# Nanobody Against a Response Regulator: Reading the Interface Residue by Residue

Target, a response regulator from Chloroflexota: MAKILLVEDDALIRDLIAYRLQNHHFDVVAASDGKEGVLLAKSENPDLILMDMRMPIMDGWEATEQIKTWPPTATIPIIALTAQSAAIVGQREMSVSYDGYAQKPVEFKRLLTQIESLIQQRIVA

Starting binder, a nanobody: QVQLVESGGGLVQAGGSLRLSCVVSGSFLPVSSSGWYRQAPGKQRELVAAIYEYGGTDYVDSVKGRFTISKDNAKKTVYLQMNSLKPEDTADYFCNLTFTGAGYERVWGQGTQVTVSS

Co-folded model of the target and the binder:
Amino acid sequence: MAKILLVEDDALIRDLIAYRLQNHHFDVVAASDGKEGVLLAKSENPDLILMDMRMPIMDGWEATEQIKTWPPTATIPIIALTAQSAAIVGQREMSVSYDGYAQKPVEFKRLLTQIESLIQQRIVA
Amino acid sequence: QVQLVESGGGLVQAGGSLRLSCVVSGSFLPVSSSGWYRQAPGKQRELVAAIYEYGGTDYVDSVKGRFTISKDNAKKTVYLQMNSLKPEDTADYFCNLTFTGAGYERVWGQGTQVTVSS
């Protein structure tokens, strides 16, 4: 059972996405901010991370940079979750990039396709 | 100081309809997401429906097509229109809100009982 780390500060959105993922047989670990997300990425070693971009304490851009620049977690695929378009998310300069993108409200069938593809790519690599 | 008051529950026959209301008072904090949960006797509280800040909605599979969540920002009220009610919809229904701002915070109401008789 693949393990997904869901990093999302809005409890309703977090509950909805977790509900959908669990119904598709994923093990879900949840974090409510980017700092907790970074800590759980290291301790839980998830197969994929769903990362909300706008969060208190540590936002998704900061969390993604920390995860992607730390070698033990650098290969974990990260899908950005945002209310904004992919073009707006890409405007922020970072040393690393996201592996995927999903606009809120999330279209789950499309999100699931991305999750499965990225997990499979990592297994082959 | 934020208070949520649910209303609109009651006894209804299977196939009937109810409209739940959740009135928000006591705060000027911007509401981010609004939702309804339910808890049947002896079961854990489960998500039913959500409406996002930007107006999009989402529903759990068991109520999709039968329930509609909506909001009226001027009245500070969140609604749940429940159609084609089934006995398995019997539960206490709770409104839940999240707020825009520093830190994560969830606020619950006291609930409103819905009973669907066969």

Every structure and every outcome here is computed by a prediction model; no assay has measured any of it.

## The site

Residues are numbered sequentially along each chain, so the nanobody numbers follow no antibody scheme. The target offers a helical face (A11, L12, I13, R14, D15, L16, Y19, R20, N23) bordered by loop residues D9, D10, P56 and P105. It mixes greasy side chains with acidic D9, D10 and D15 and basic R14 and R20.

In the starting model, the binder's S32, S33 and T98 hydrogen-bond to target D10. Binder R106 forms a salt bridge with D15, and D58 and D61 form salt bridges with R20. Y37, L47 and Y52 pack along the helix. Each round below mutates the baseline, the best design so far.

## CDR2, facing the helix

What might A50M do? A50 lies in CDR2 and makes no steady contact with the target.

The mutant is predicted to bind far more tightly and becomes the baseline. M50 packs on target L12, I13 and L16, while binder D61 loses its contacts with Y19 and R20. The likely reason is that a longer, greasy side chain suits this hydrophobic patch.

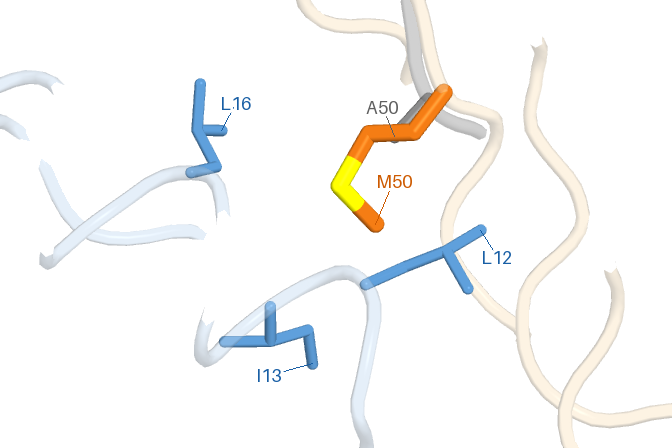
Close-up of A50M with target L12, I13 and L16; the old side chain is gray, the new one orange and the target's residues blue. In every panel, a dashed line is a polar contact in that particular model; the text goes by what most predictions agree on, which may be fewer bonds.

## CDR1 and CDR3, around D10 and D15

Now take S33G, T98L and R106Q together. S33 hydrogen-bonds to D10 and packs on L12; T98 hydrogen-bonds to D10 and packs on D10 and A11. R106 packs on A11 and pairs with D15, though it sits near like-charged R14. Can the interface spare these side chains?

Predicted affinity is far lower, and the baseline stays. The variant has no reliable predicted placement, so its new contacts cannot be read. Losing polar groups near D10 and a positive charge near D15 may explain the drop, but the three mutations cannot be separated.

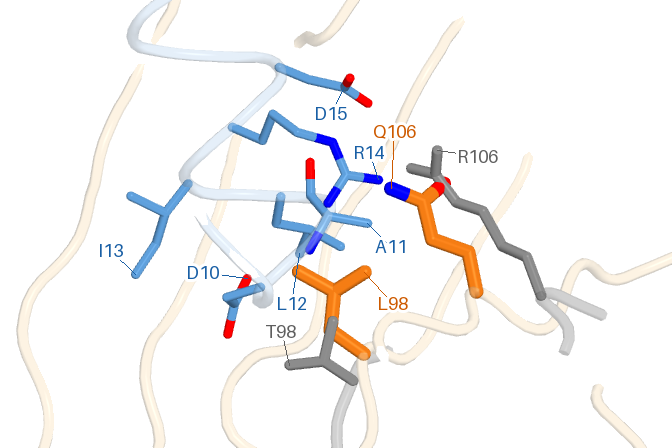
Close-up of T98L and R106Q, laid onto the earlier design's pose, with target D10, A11, L12, I13, R14 and D15.

How much can one hydroxyl matter? S34A removes it from a CDR1 residue that only grazes target L12.

A great deal, by this prediction: the mutant binds far more weakly, and the baseline is kept. Its position on the target is too uncertain to interpret. Such a slight original contact does not explain so large a fall.

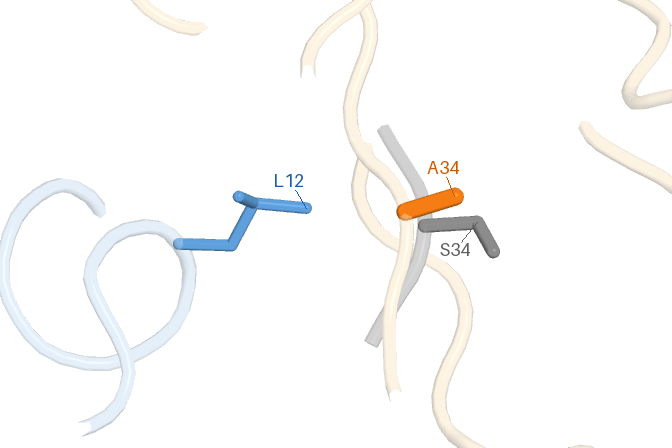
Close-up of S34A, laid onto the earlier design's pose, with target L12.

What if a positive charge arrives in CDR1 as one leaves CDR3? This round combines S32K, T98V and R106M. S32 and T98 both hydrogen-bond to D10, T98 also packs on D10 and A11, and R106 packs on A11 and pairs with D15.

The combination is predicted to bind far more weakly and is set aside. No dependable pose shows where K32, V98 or M106 would go. One plausible factor is that methionine cannot replace arginine's charge opposite D15, though the blame may be shared.

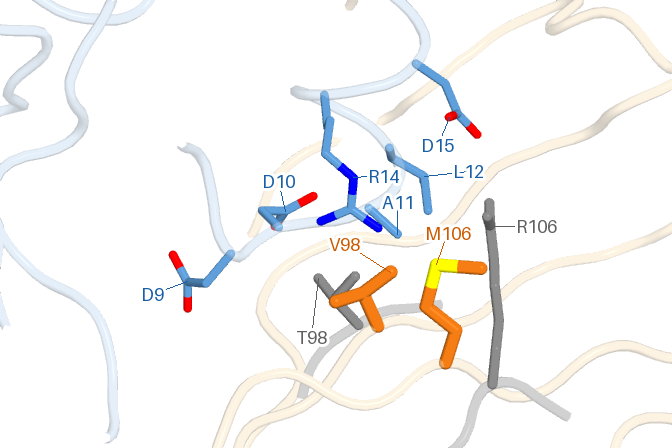
Close-up of T98V and R106M, laid onto the earlier design's pose, with target D9, D10, A11, L12, R14 and D15.

Would gentler swaps fare differently? S34T keeps a hydroxyl, L97V keeps a greasy side chain and R106K keeps a positive charge. S34 and L97 each touch L12 only lightly; R106 packs on A11 and pairs with D15.

Predicted affinity is again far lower, so the baseline does not change. The interface is not resolved with confidence. Since lysine keeps the charge, charge loss at 106 cannot be the explanation here, and the contacts do not reveal which mutation is responsible.

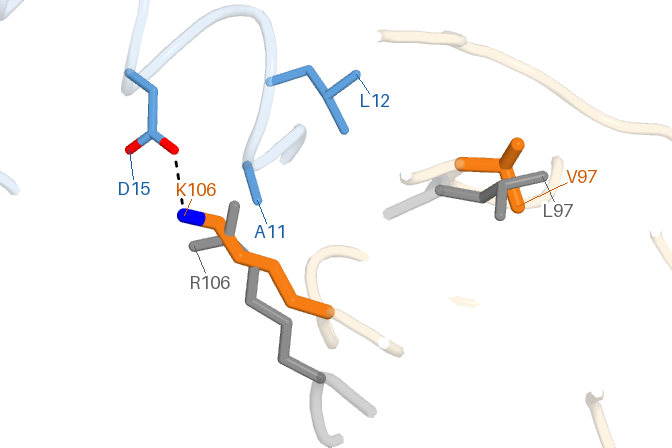
Close-up of R106K and L97V with target A11, L12 and D15.

## The CDR2 edge, near R20

S34A returns, now with D58Y and Y59F in CDR2. D58 packs on L16 and forms a salt bridge with R20, while Y59 has only a faint contact with R20. Does an aromatic side chain suit position 58?

This trio is predicted to bind far more weakly, and the baseline stands. Its pose is too doubtful to supply new contacts. Tyrosine lacks the negative charge that D58 offers R20, which may hurt, but S34A alone already brought a large drop, so neither CDR2 mutation can be judged.

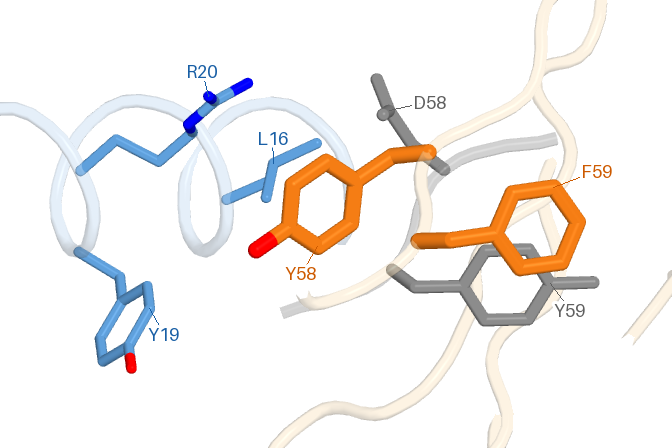
Close-up of D58Y and Y59F with target L16, Y19 and R20.

## CDR3 and its neighbors

What does R106 contribute by itself? R106N tests that CDR3 position alone, replacing a side chain that packs on A11 and pairs with D15 despite nearby R14.

Predicted affinity falls far below the baseline, which is retained. The model gives no trustworthy position for N106. Asparagine is shorter and uncharged, so loss of the salt bridge with D15 is a reasonable inference.

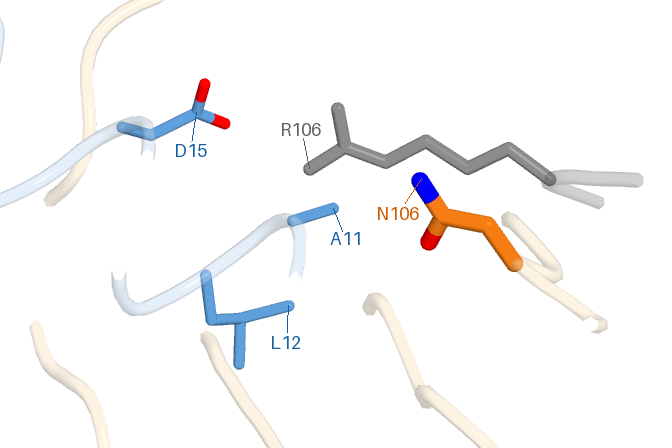
Close-up of R106N, laid onto the earlier design's pose, with target A11, L12 and D15.

Next come S33N, T98G and Y104R. S33 hydrogen-bonds to D10 and packs on L12, T98 hydrogen-bonds to D10 and packs on D10 and A11, and Y104 has no steady contact. Can CDR3 give up a side chain at 98?

In this company it can: the design is predicted to bind more tightly and becomes the baseline. N33 keeps the hydrogen bond to D10 but not the packing on L12. G98 forms a backbone-to-backbone hydrogen bond with A11, and R104 still has no steady contact. Elsewhere, L47 packs on D15 and the backbone of D61 bonds to Y19, while S32 loses D10. The new backbone bond may help, but the gain belongs to the set.

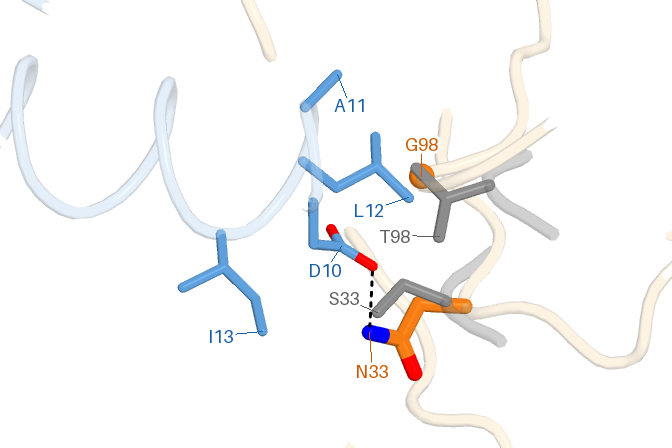
Close-up of T98G and S33N with target D10, A11, L12 and I13.

## CDR2 and CDR3 together

Is a longer acid useful opposite R20? D58E is tried with F99A and G101T. D58 packs on L16 and pairs with R20; F99 brushes D9, D10 and P56; G101 touches nothing steadily.

The set is predicted to bind more tightly, and it is carried forward as the baseline. E58 keeps both the packing on L16 and the salt bridge with R20. A99 retains only a light touch on D10, and T101 makes no steady contact. Glutamate preserves the useful charge, but these contacts do not explain the improvement.

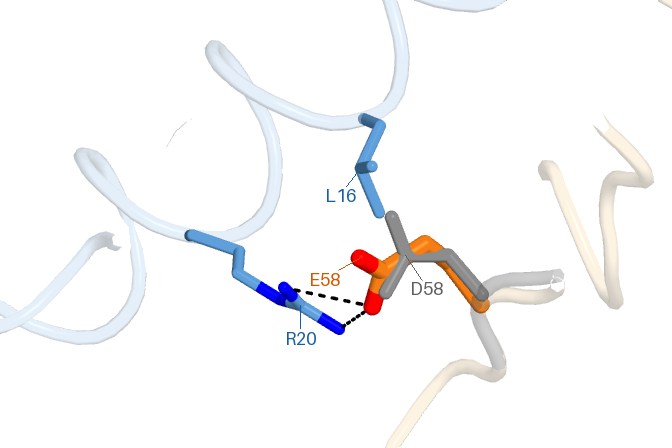
Close-up of D58E with target L16 and R20.

Does the rim of the interface care about F28D, E53I and Y54K? F28 and E53 have no steady contact; Y54 packs on P105.

Hardly: predicted affinity is about the same, and the baseline is not replaced. D28, I53 and K54 all lack steady contacts, though N33 now also packs on D10. The lost packing on P105 probably carries little weight, unless the other changes offset it.

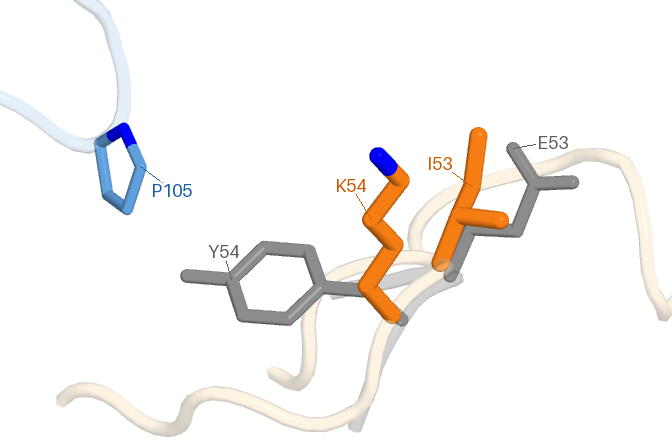
Close-up of Y54K and E53I with target P105.

## CDR1, CDR2 and CDR3 in combination

Could N33R exploit acidic D10 better? It comes with S34E and Y52F. N33 hydrogen-bonds to D10, S34 grazes L12, and Y52 packs on I13 and P105.

The trio is predicted to bind far more weakly, so the baseline remains. Yet R33 forms a salt bridge with D10 and packs on D10 and I13. E34 still grazes L12, and F52 keeps I13 but loses P105. A charged E34 beside greasy L12 may be unfavorable, but the contacts do not settle the cause.

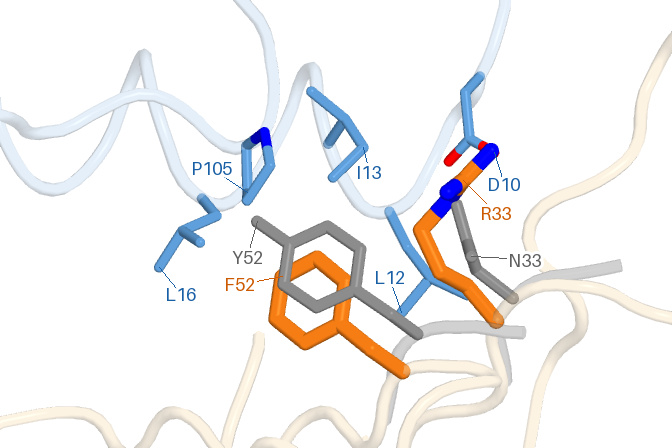
Close-up of N33R and Y52F with target D10, L12, I13, L16 and P105.

What follows from N33S, Y54S and G98V? N33 hydrogen-bonds to D10, Y54 packs on P105, and G98 shares a backbone-to-backbone hydrogen bond with A11.

Predicted affinity is far lower, and the mutations are not kept. S33 bonds to D10 and packs on L12, V98 packs on D10 and L12, and S54 has no steady contact. S32 also bonds to D10, while R104 packs on D9 and forms a salt bridge with it. Losing the backbone bond at 98 may contribute, but the apparent gains leave the size of the fall unexplained.

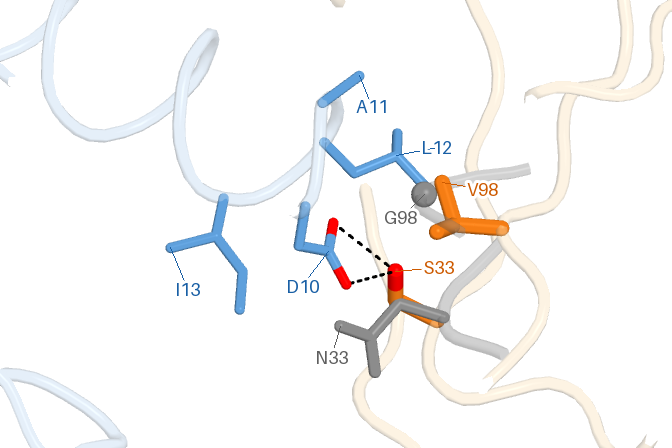
Close-up of G98V and N33S with target D10, A11, L12 and I13.

Can larger, charged residues replace glycines here? G35D and G98R are joined by Y52L. G35 lightly touches L12, G98 bonds through its backbone to A11, and Y52 packs on I13 and P105.

The variant is predicted to bind far more weakly, leaving the baseline in place. No settled pose emerges. Added bulk and charge at the glycines may fit poorly, although Y52L could share the cost.

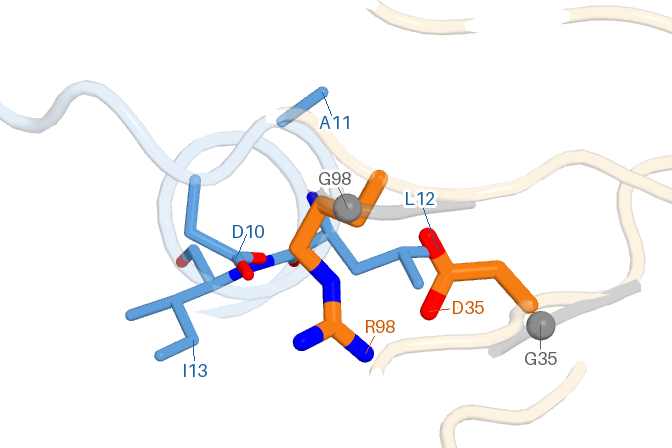
Close-up of G98R and G35D, laid onto the earlier design's pose, with target D10, A11, L12 and I13.

Does greasy bulk do better? Y54I removes a residue that packs on P105, G98V alters the one bonded to A11, and G103I changes a residue without steady contact.

This version is predicted to bind more weakly, and the baseline holds. V98 only skims A11 and L12, while I54 and I103 make no steady contact. R104 gains a salt bridge with D9, but L47 no longer packs on D15. Loss of the backbone bond at 98 is a possible reason, not an isolated one.

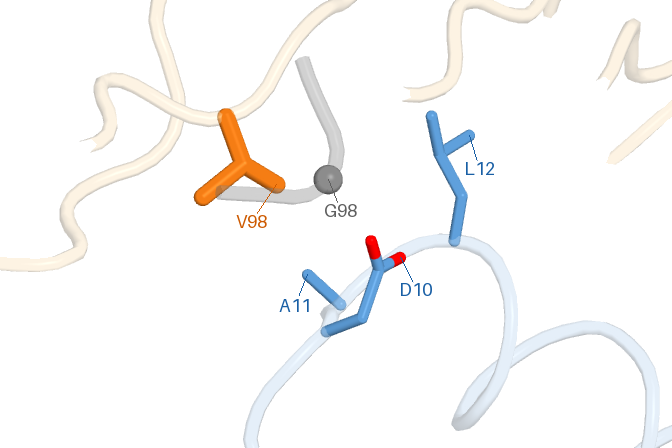
Close-up of G98V with target D10, A11 and L12.

Finally, what does Y54K do alone, giving up the tyrosine's packing on P105?

Almost nothing: predicted affinity is about the same, and the baseline is unchanged. K54 makes no steady contact. The simplest inference is that Y54's packing on P105 adds little.

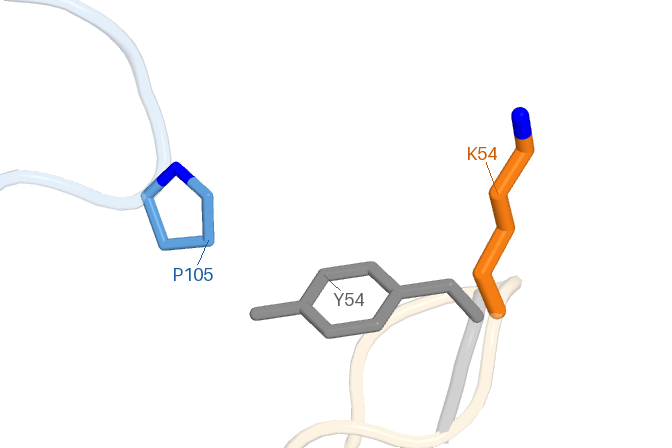
Close-up of Y54K with target P105.

## What this target wants from a binder

The best design overall is the one carrying A50M, then S33N, T98G and Y104R, then D58E, F99A and G101T. It is predicted to bind far more tightly than the start.

Final binder: QVQLVESGGGLVQAGGSLRLSCVVSGSFLPVSNSGWYRQAPGKQRELVAMIYEYGGTEYVDSVKGRFTISKDNAKKTVYLQMNSLKPEDTADYFCNLGATTAGRERVWGQGTQVTVSS

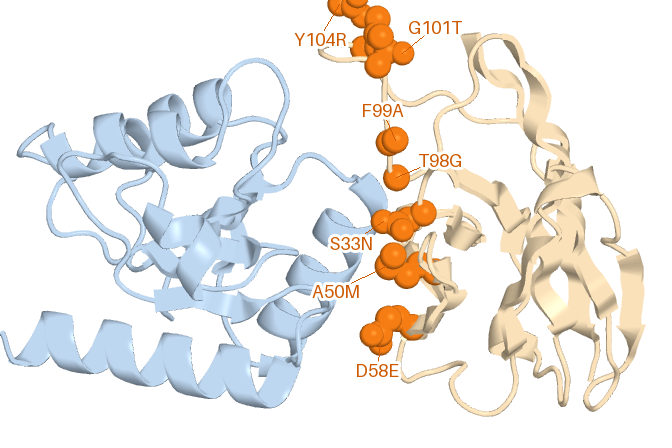
The whole final complex, with the target pale blue, the binder pale orange and the side chains that differ from the start as orange spheres.

The predictions favor a long, greasy side chain at binder position 50, where methionine covers L12, I13 and L16. They favor arginine at 106, beside A11 and D15: asparagine fails there alone, and glutamine, methionine and lysine fail in company. Keep serine at 34, even though its contacts do not explain why; alanine alone is costly.

Other preferences are less certain. A small polar residue at 33 can serve D10, and an acid at 58 suits R20. Glycine at 98 works in the best design, as threonine did earlier, while leucine, valine and arginine appear only in weaker combinations. Tyrosine at 52 is the cautious choice, since its replacements were never tested alone. Position 54 tolerates lysine and looks like a place for freedom. Above all, avoid judging a mutation by its new contacts alone: a fresh salt bridge can accompany a weaker prediction.